The target is a RidA family protein from Pseudomonadota: MTMPIPSNPPTVSPPVGAYSHVVQVKAGSDLFYIAGQVGLTPEGVLPASLEEQAEQAFANIARILTAEGMTAANLVKLNLYIVMGHPAATVRAARIKALGADIKAASTLVYVPQLVEPKYLVEVEAVAAR

The starting binder is a 122-residue nanobody: QVQLQESGGGLVQAGGSLRLSCAASGSISRINLMGWYRQAPGKEREFVATILSDGSPYYADSVKGRFTISRDNAKNTVYLQMNSLKPEDTAVYYCAVEGESSSDPWGAYDYWGQGTQVTVSS

Co-folded model of the target and the binder:
Amino acid sequence: MTMPIPSNPPTVSPPVGAYSHVVQVKAGSDLFYIAGQVGLTPEGVLPASLEEQAEQAFANIARILTAEGMTAANLVKLNLYIVMGHPAATVRAARIKALGADIKAASTLVYVPQLVEPKYLVEVEAVAAR
Amino acid sequence: QVQLQESGGGLVQAGGSLRLSCAASGSISRINLMGWYRQAPGKEREFVATILSDGSPYYADSVKGRFTISRDNAKNTVYLQMNSLKPEDTAVYYCAVEGESSSDPWGAYDYWGQGTQVTVSS
């Protein structure tokens, strides 16, 4: 098992949040591309609130990691998509609850006009390695 | 504009305790996350602890069981009780606050204090 290696080159300004600028995956690792997760429960239910959808989306990431024998420490990249008009702080709080506060994955967060269905307020995709 | 005022740093012997405080003031309508980061000489800034508005605390593995974070939402103040201090805890400790904004997705998500020195002697 080879863990991803996070780093922050000193020639770039320090990260402004809980992430790393670069995550190296060494040769011989297995790569896992995790499809975008919305706030659907295992039963297919979508909570109405941003907070609940974000918590469920990150919990879905955590459940996928566990099914593949990994934890949040195996995350290489997170991409977060939030519908405009909704607070990023709520989504970051949900990430902390589900994945922990000291995430070192490379991360991108953007606001979008709409996800594929208007009722989806947040979507999270990921790459992991072991 | 958010202004962070840190206090409580200093010199302490290994095994000792310190309590850091940080008050946030200024034009912030809601504070979602308050926390502490630290940076030792020649090292990257690292996460220490954070606390959500509902009081839920989260810690780096290196400080779990020794440090306790708390907050007073009425005073917009975060505290870090540091017990059983070790020489490796020596660092400048920074208060950090993350506000909420739905109208400026590219604005500042983090506000940082100037830092307070903690030195743990063996």

The site centers on a target helix that presents nonpolar A89, A93 and I96 among positively charged R92, R95 and K97. All three of the nanobody's binding loops (CDRs) meet this helix, while its framework reaches target N8, A101 and D102. Numbering is sequential along each chain rather than by an antibody scheme, and all mutations are in the binder. The structures and binding effects are computed, not measured, and may be in error.

Trial 1 makes L52I in CDR2, where the leucine rests against target K97. Of the starting design and the variant, the better predicted binder is the starting design. The variant has no reliable placement on the target. Isoleucine branches closer to the backbone than leucine, which may fit this spot less well.

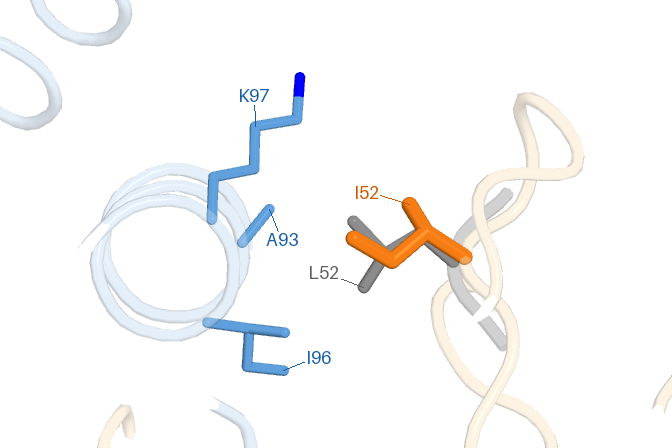
L52I near target A93, I96 and K97, with the old side chain in gray, the new one in orange and target residues in blue. Each close-up shows one of several predicted models, with close polar atoms joined by dashes; the discussion ignores those that don't recur across predictions.

Trial 2 combines T50V and D54G in CDR2 with P105T and Y109D in CDR3. T50 grazes target A101, D54 forms a salt bridge with target K97, P105 lies against target Y111, and Y109 has no persistent contact. The variant is predicted to perform far worse than the current lead, still the starting design. No dependable complex emerges. Removing the salt bridge is a plausible cost, but the four effects cannot be separated.

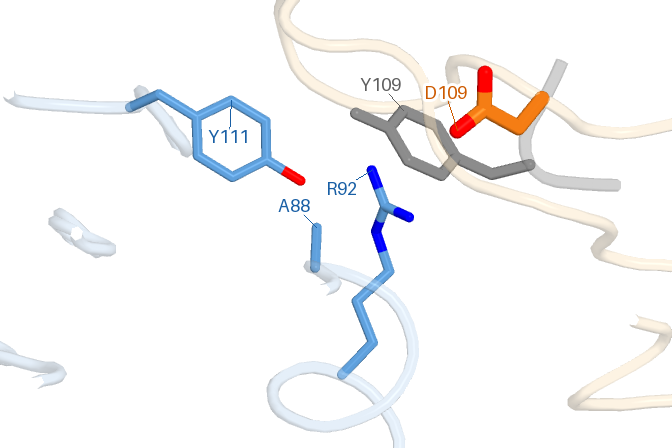
Y109D with target A88, R92 and Y111.

Trial 3 tests Y109H alone, replacing the CDR3 tyrosine that lacks a steady partner on the target. The mutation is predicted to weaken binding greatly, and the bound arrangement becomes uncertain. Direct contacts do not explain the loss, although the tyrosine might support the shape of its loop.

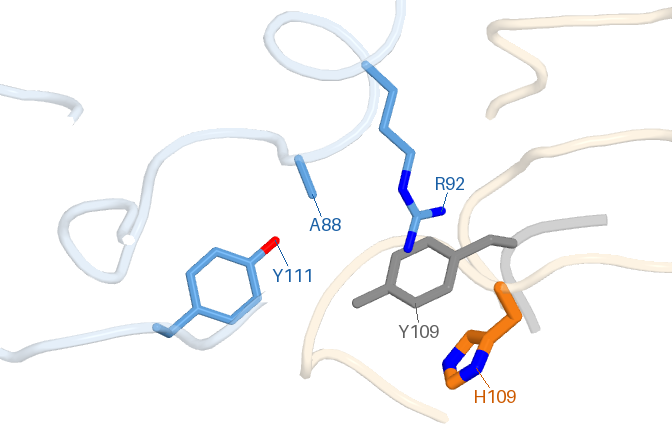
Y109H with target A88, R92 and Y111.

Trial 4 introduces N32T in CDR1 and D104N, W106Y and A108G in CDR3. N32 touches target A89 and hydrogen-bonds to its backbone, W106 brushes target L109, and D104 and A108 make no consistent contact. The set is predicted to be affinity-enhancing, and the variant becomes the current lead.

T32 stays against target A89 without the hydrogen bond. The N104 backbone hydrogen-bonds to target R92, Y106 meets target Y19, and G108 lightly touches target V16, G17 and R92. Unchanged Y109 gains a backbone-to-backbone hydrogen bond with target V16. CDR3 appears to settle against the target loop around V16, though no single mutation can be credited.

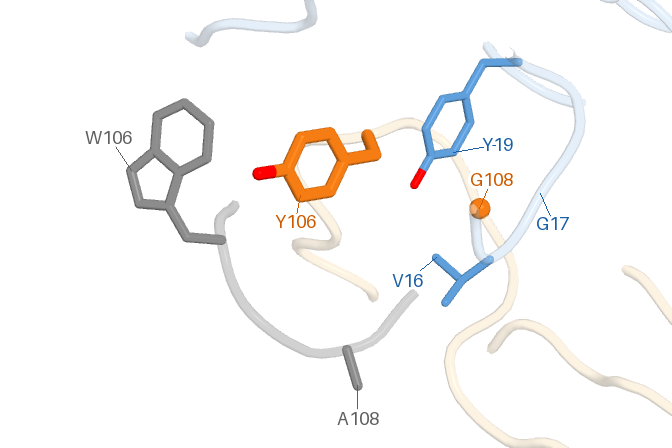
W106Y and A108G with target V16, G17 and Y19, the old binder superimposed on the new pose.

Trial 5 repeats L52I in the new background, where the leucine contacts target A93, I96 and K97. Against the current lead, L52I likely loses on predicted binding. Isoleucine retains target A93 and K97 but no longer reaches I96. With the same result in two backgrounds, leucine's shape seems to matter beyond its hydrophobicity.

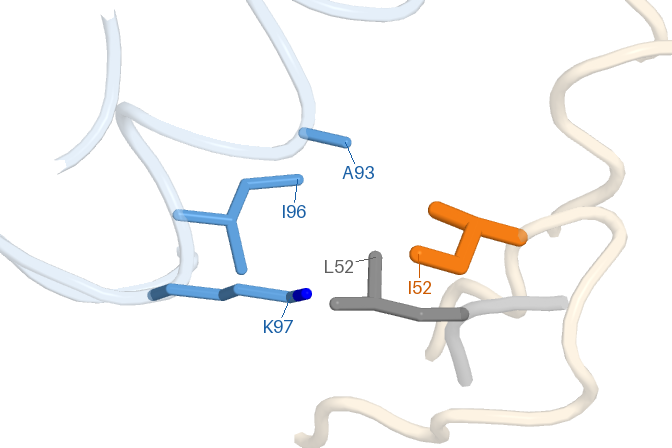
L52I with target A93, I96 and K97.

Trial 6 pairs L33R in CDR1 with L52R in CDR2. Both leucines touch target I96, and L52 also meets target A93 and K97. The predicted effect on binding, judged against the current lead, is a large reduction. The variant cannot be placed with confidence. Two arginines probably suit this surface poorly, since they bring positive charge to a nonpolar patch already bordered by basic residues.

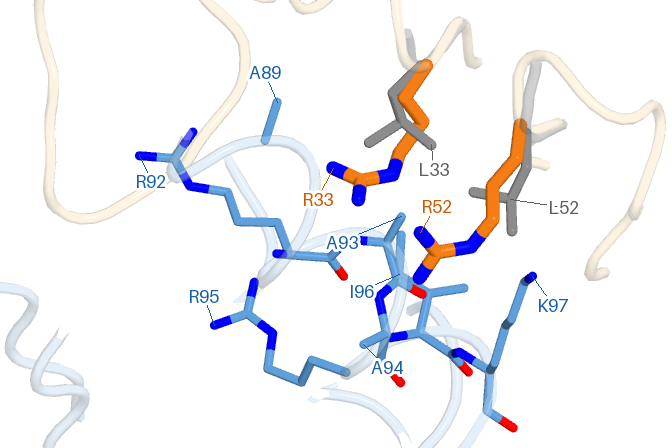
L33R and L52R near target R92, A93, I96 and K97, the variant superimposed on the earlier design's pose.

Trial 7 makes Y58W in CDR2, where the tyrosine lies across target I96, K97 and A101. Of the two designs, the current lead is by far the better predicted binder. The variant yields no trustworthy contacts. Tryptophan preserves aromatic character, but its larger ring system may not fit at the end of the target helix.

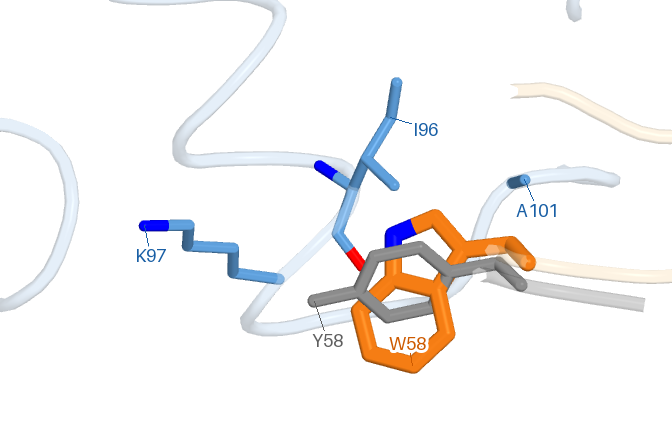
Y58W with target I96, K97 and A101.

Trial 8 combines E98D and G107D in CDR3. E98 contacts target A89 and forms a salt bridge with target R92, while G107 only skims target R92 and R95. The variant is predicted to perform better than the current lead and replaces it.

The shorter D98 keeps the salt bridge and the contact with target A89. D107 forms salt bridges with target R92 and R95, hydrogen-bonds to target S107, and sits against that serine and target L109. Elsewhere, binder E44 gains contacts with target N8 and binder T50 with target I96, while binder S102 loses a hydrogen bond to target R92. Adding a carboxylate beside two arginines is a likely source of the gain, although this trial does not isolate it.

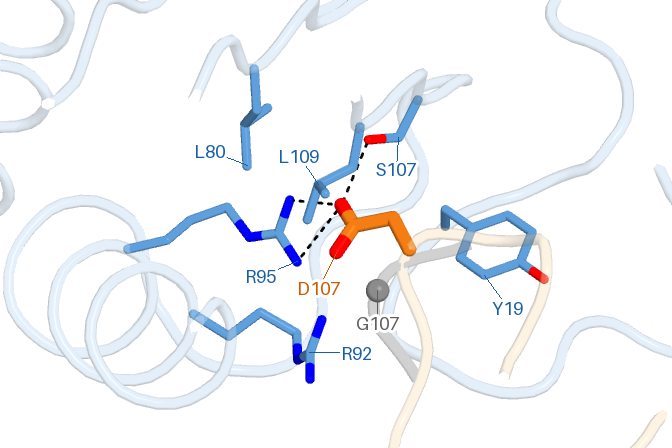
G107D with target R92, R95, S107 and L109.

Trial 9 makes D54S, D98E, Y106W and G108V. D54 and D98 pair with target K97 and R92, respectively, Y106 lightly touches target V16 and Y19, and the G108 backbone hydrogen-bonds to target R92. Together the mutations are predicted to weaken binding sharply. No reliable complex results. Losing the charge at position 54 and crowding position 108 are both plausible causes, whereas E98 and W106 have each appeared in designs with a defined interface.

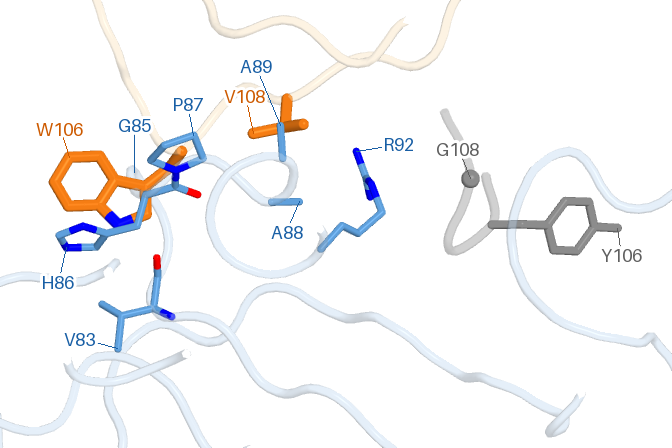
Y106W and G108V near target P87, A88, A89 and R92, the variant superimposed on the earlier design's pose.

Trial 10 tests G108R alone, at the glycine whose backbone bonds to target R92. The mutation is predicted to be strongly affinity-reducing, and the variant's position on the target is unresolved. A long, positive side chain could crowd the loop and repel target R92. A need for a small residue would also fit the results with alanine, glycine and valine here.

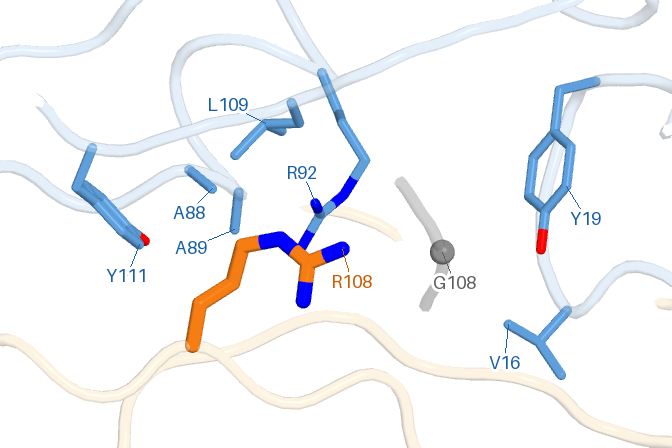
G108R near target V16, Y19, R92 and L109, the variant superimposed on the earlier design's pose.

Trial 11 makes Y58R, replacing a ring that now rests on target I96 and A101. Against the current lead, Y58R likely loses on predicted binding by a wide margin. No convincing bound structure is obtained. Since tryptophan also fares badly, the position may depend on tyrosine's particular size and shape, with nearby target K97 further disfavoring a positive charge.

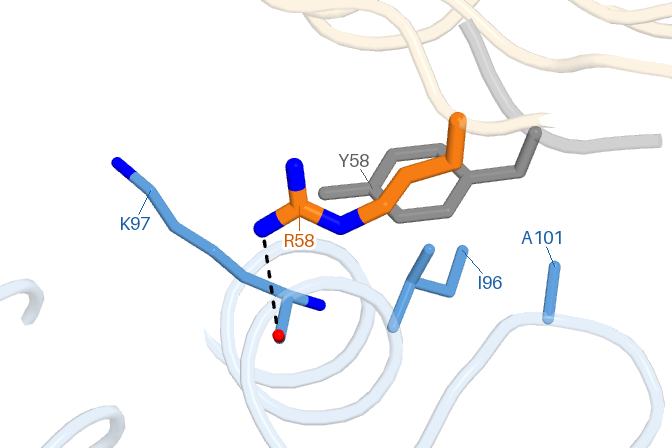
Y58R with target I96, K97 and A101.

Trial 12 introduces D98S at the CDR3 aspartate that touches target A89 and pairs with target R92. Judged against the current lead, the computed effect on binding is a large reduction. Serine makes only glancing contact with target R92. Binder D107 comes to lie against that arginine but loses target S107 and L109, while binder Y58 regains target K97. The charge at position 98, shared by aspartate and glutamate, probably anchors the arginine and helps organize the contacts around it.

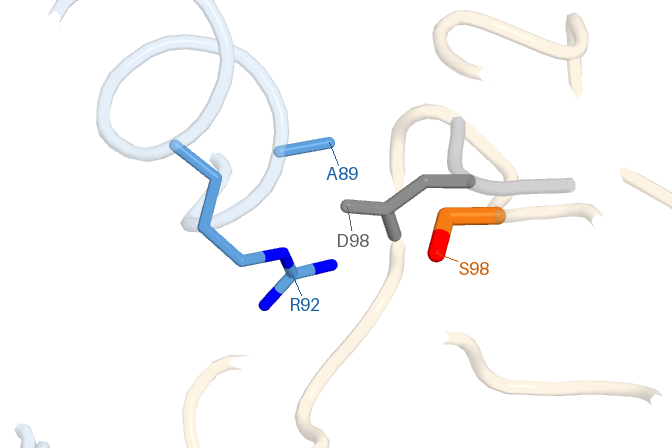
D98S with target A89 and R92.

Trial 13 makes L33I in CDR1, where the leucine now only brushes target A93 and I96. Of the two designs, the better predicted binder is the variant, which becomes the current lead. I33 fits against target R92, A93 and I96, although binder E44 loses its hydrogen bond to the backbone of target N8. Branching near the backbone appears to fill this space better, in contrast to the same substitution at position 52.

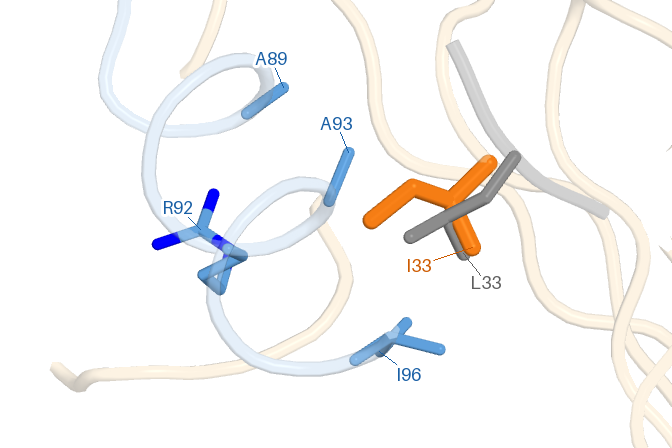
L33I with target A89, R92, A93 and I96.

Trial 14 tests I33Y, replacing the isoleucine seated on target R92, A93 and I96. The variant is predicted to perform far worse than the current lead. Tyrosine keeps those partners and adds a hydrogen bond to target R92, so the contacts do not account for the loss. The ring may be too bulky for the space.

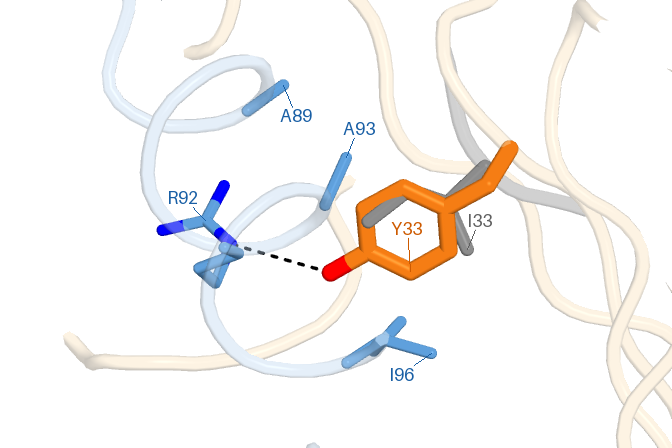
I33Y with target A89, R92, A93 and I96.

Trial 15 makes D107P at the CDR3 aspartate that bridges target R92 and R95 and contacts target S107 and L109. The mutation is predicted to weaken binding. Proline retains only a faint touch on target R92. Binder Y106 also loses its contact with target V16, and binder G108 its hydrogen bond to target R92. The cost probably reflects both the missing charge and proline's constraint on the loop backbone.

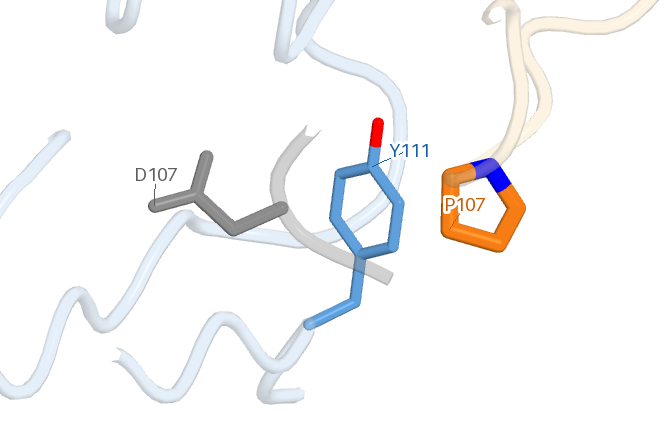
D107P with target Y111, the old binder superimposed on the new pose.

Trial 16 pairs T32I in CDR1 with Y106W in CDR3, at residues that contact target A89 and V16, respectively. The pair is predicted to be roughly affinity-neutral, and the current lead is retained. Both larger side chains keep their partners, with I32 adding target T90 and W106 adding target Y19. Binder D110, however, loses a salt bridge with target R92, which may offset the extra packing.

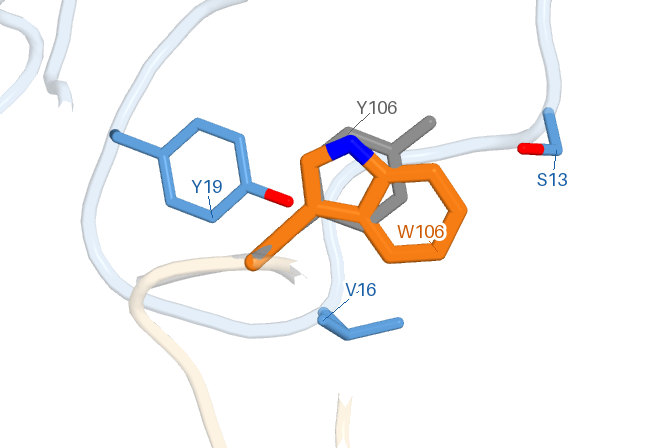
Y106W with target S13, V16 and Y19.

The best design overall is the variant from trial 13: QVQLQESGGGLVQAGGSLRLSCAASGSISRITIMGWYRQAPGKEREFVATILSDGSPYYADSVKGRFTISRDNAKNTVYLQMNSLKPEDTAVYYCAVDGESSSNPYDGYDYWGQGTQVTVSS

It carries N32T, L33I, E98D, D104N, W106Y, G107D and A108G. It is predicted to bind far better than the starting design, and its interface is modelled with confidence.

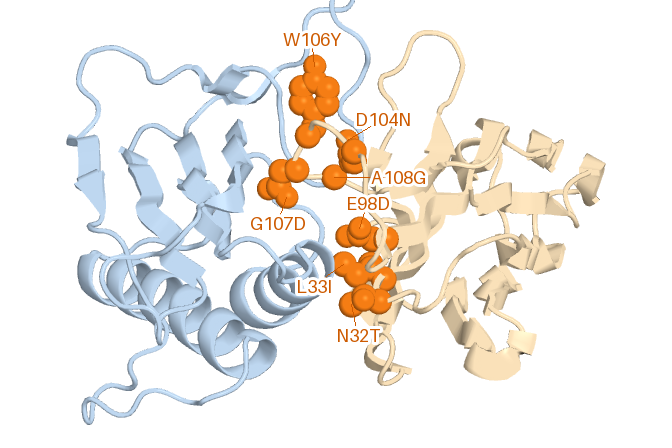
The final complex, with the target in pale blue, the binder in pale orange and side chains that differ from the start as orange spheres.

The predictions favor a binder that meets the target helix's positive charges with acidic side chains. Target R92 is the hub, pairing with binder D98, D107 and D110 and bonding to the backbone of binder G108. D107 also engages target R95, and binder D54 pairs with target K97. Single mutations support the acids at positions 98 and 107, while the evidence for D54 and D110 is indirect.

Around target A93 and I96, the predictions favor closely fitting hydrophobic side chains: isoleucine at binder position 33, leucine at 52 and tyrosine at 58. In CDR3 they favor glycine at 108 and tyrosine at 109, whose backbone bonds to target V16. Positions 32 and 106 appear more tolerant, at least when changed together. The changes to avoid are removing the acids that face target R92, introducing arginine beside the basic helix, and adding bulk at binder positions 33, 58 or 108.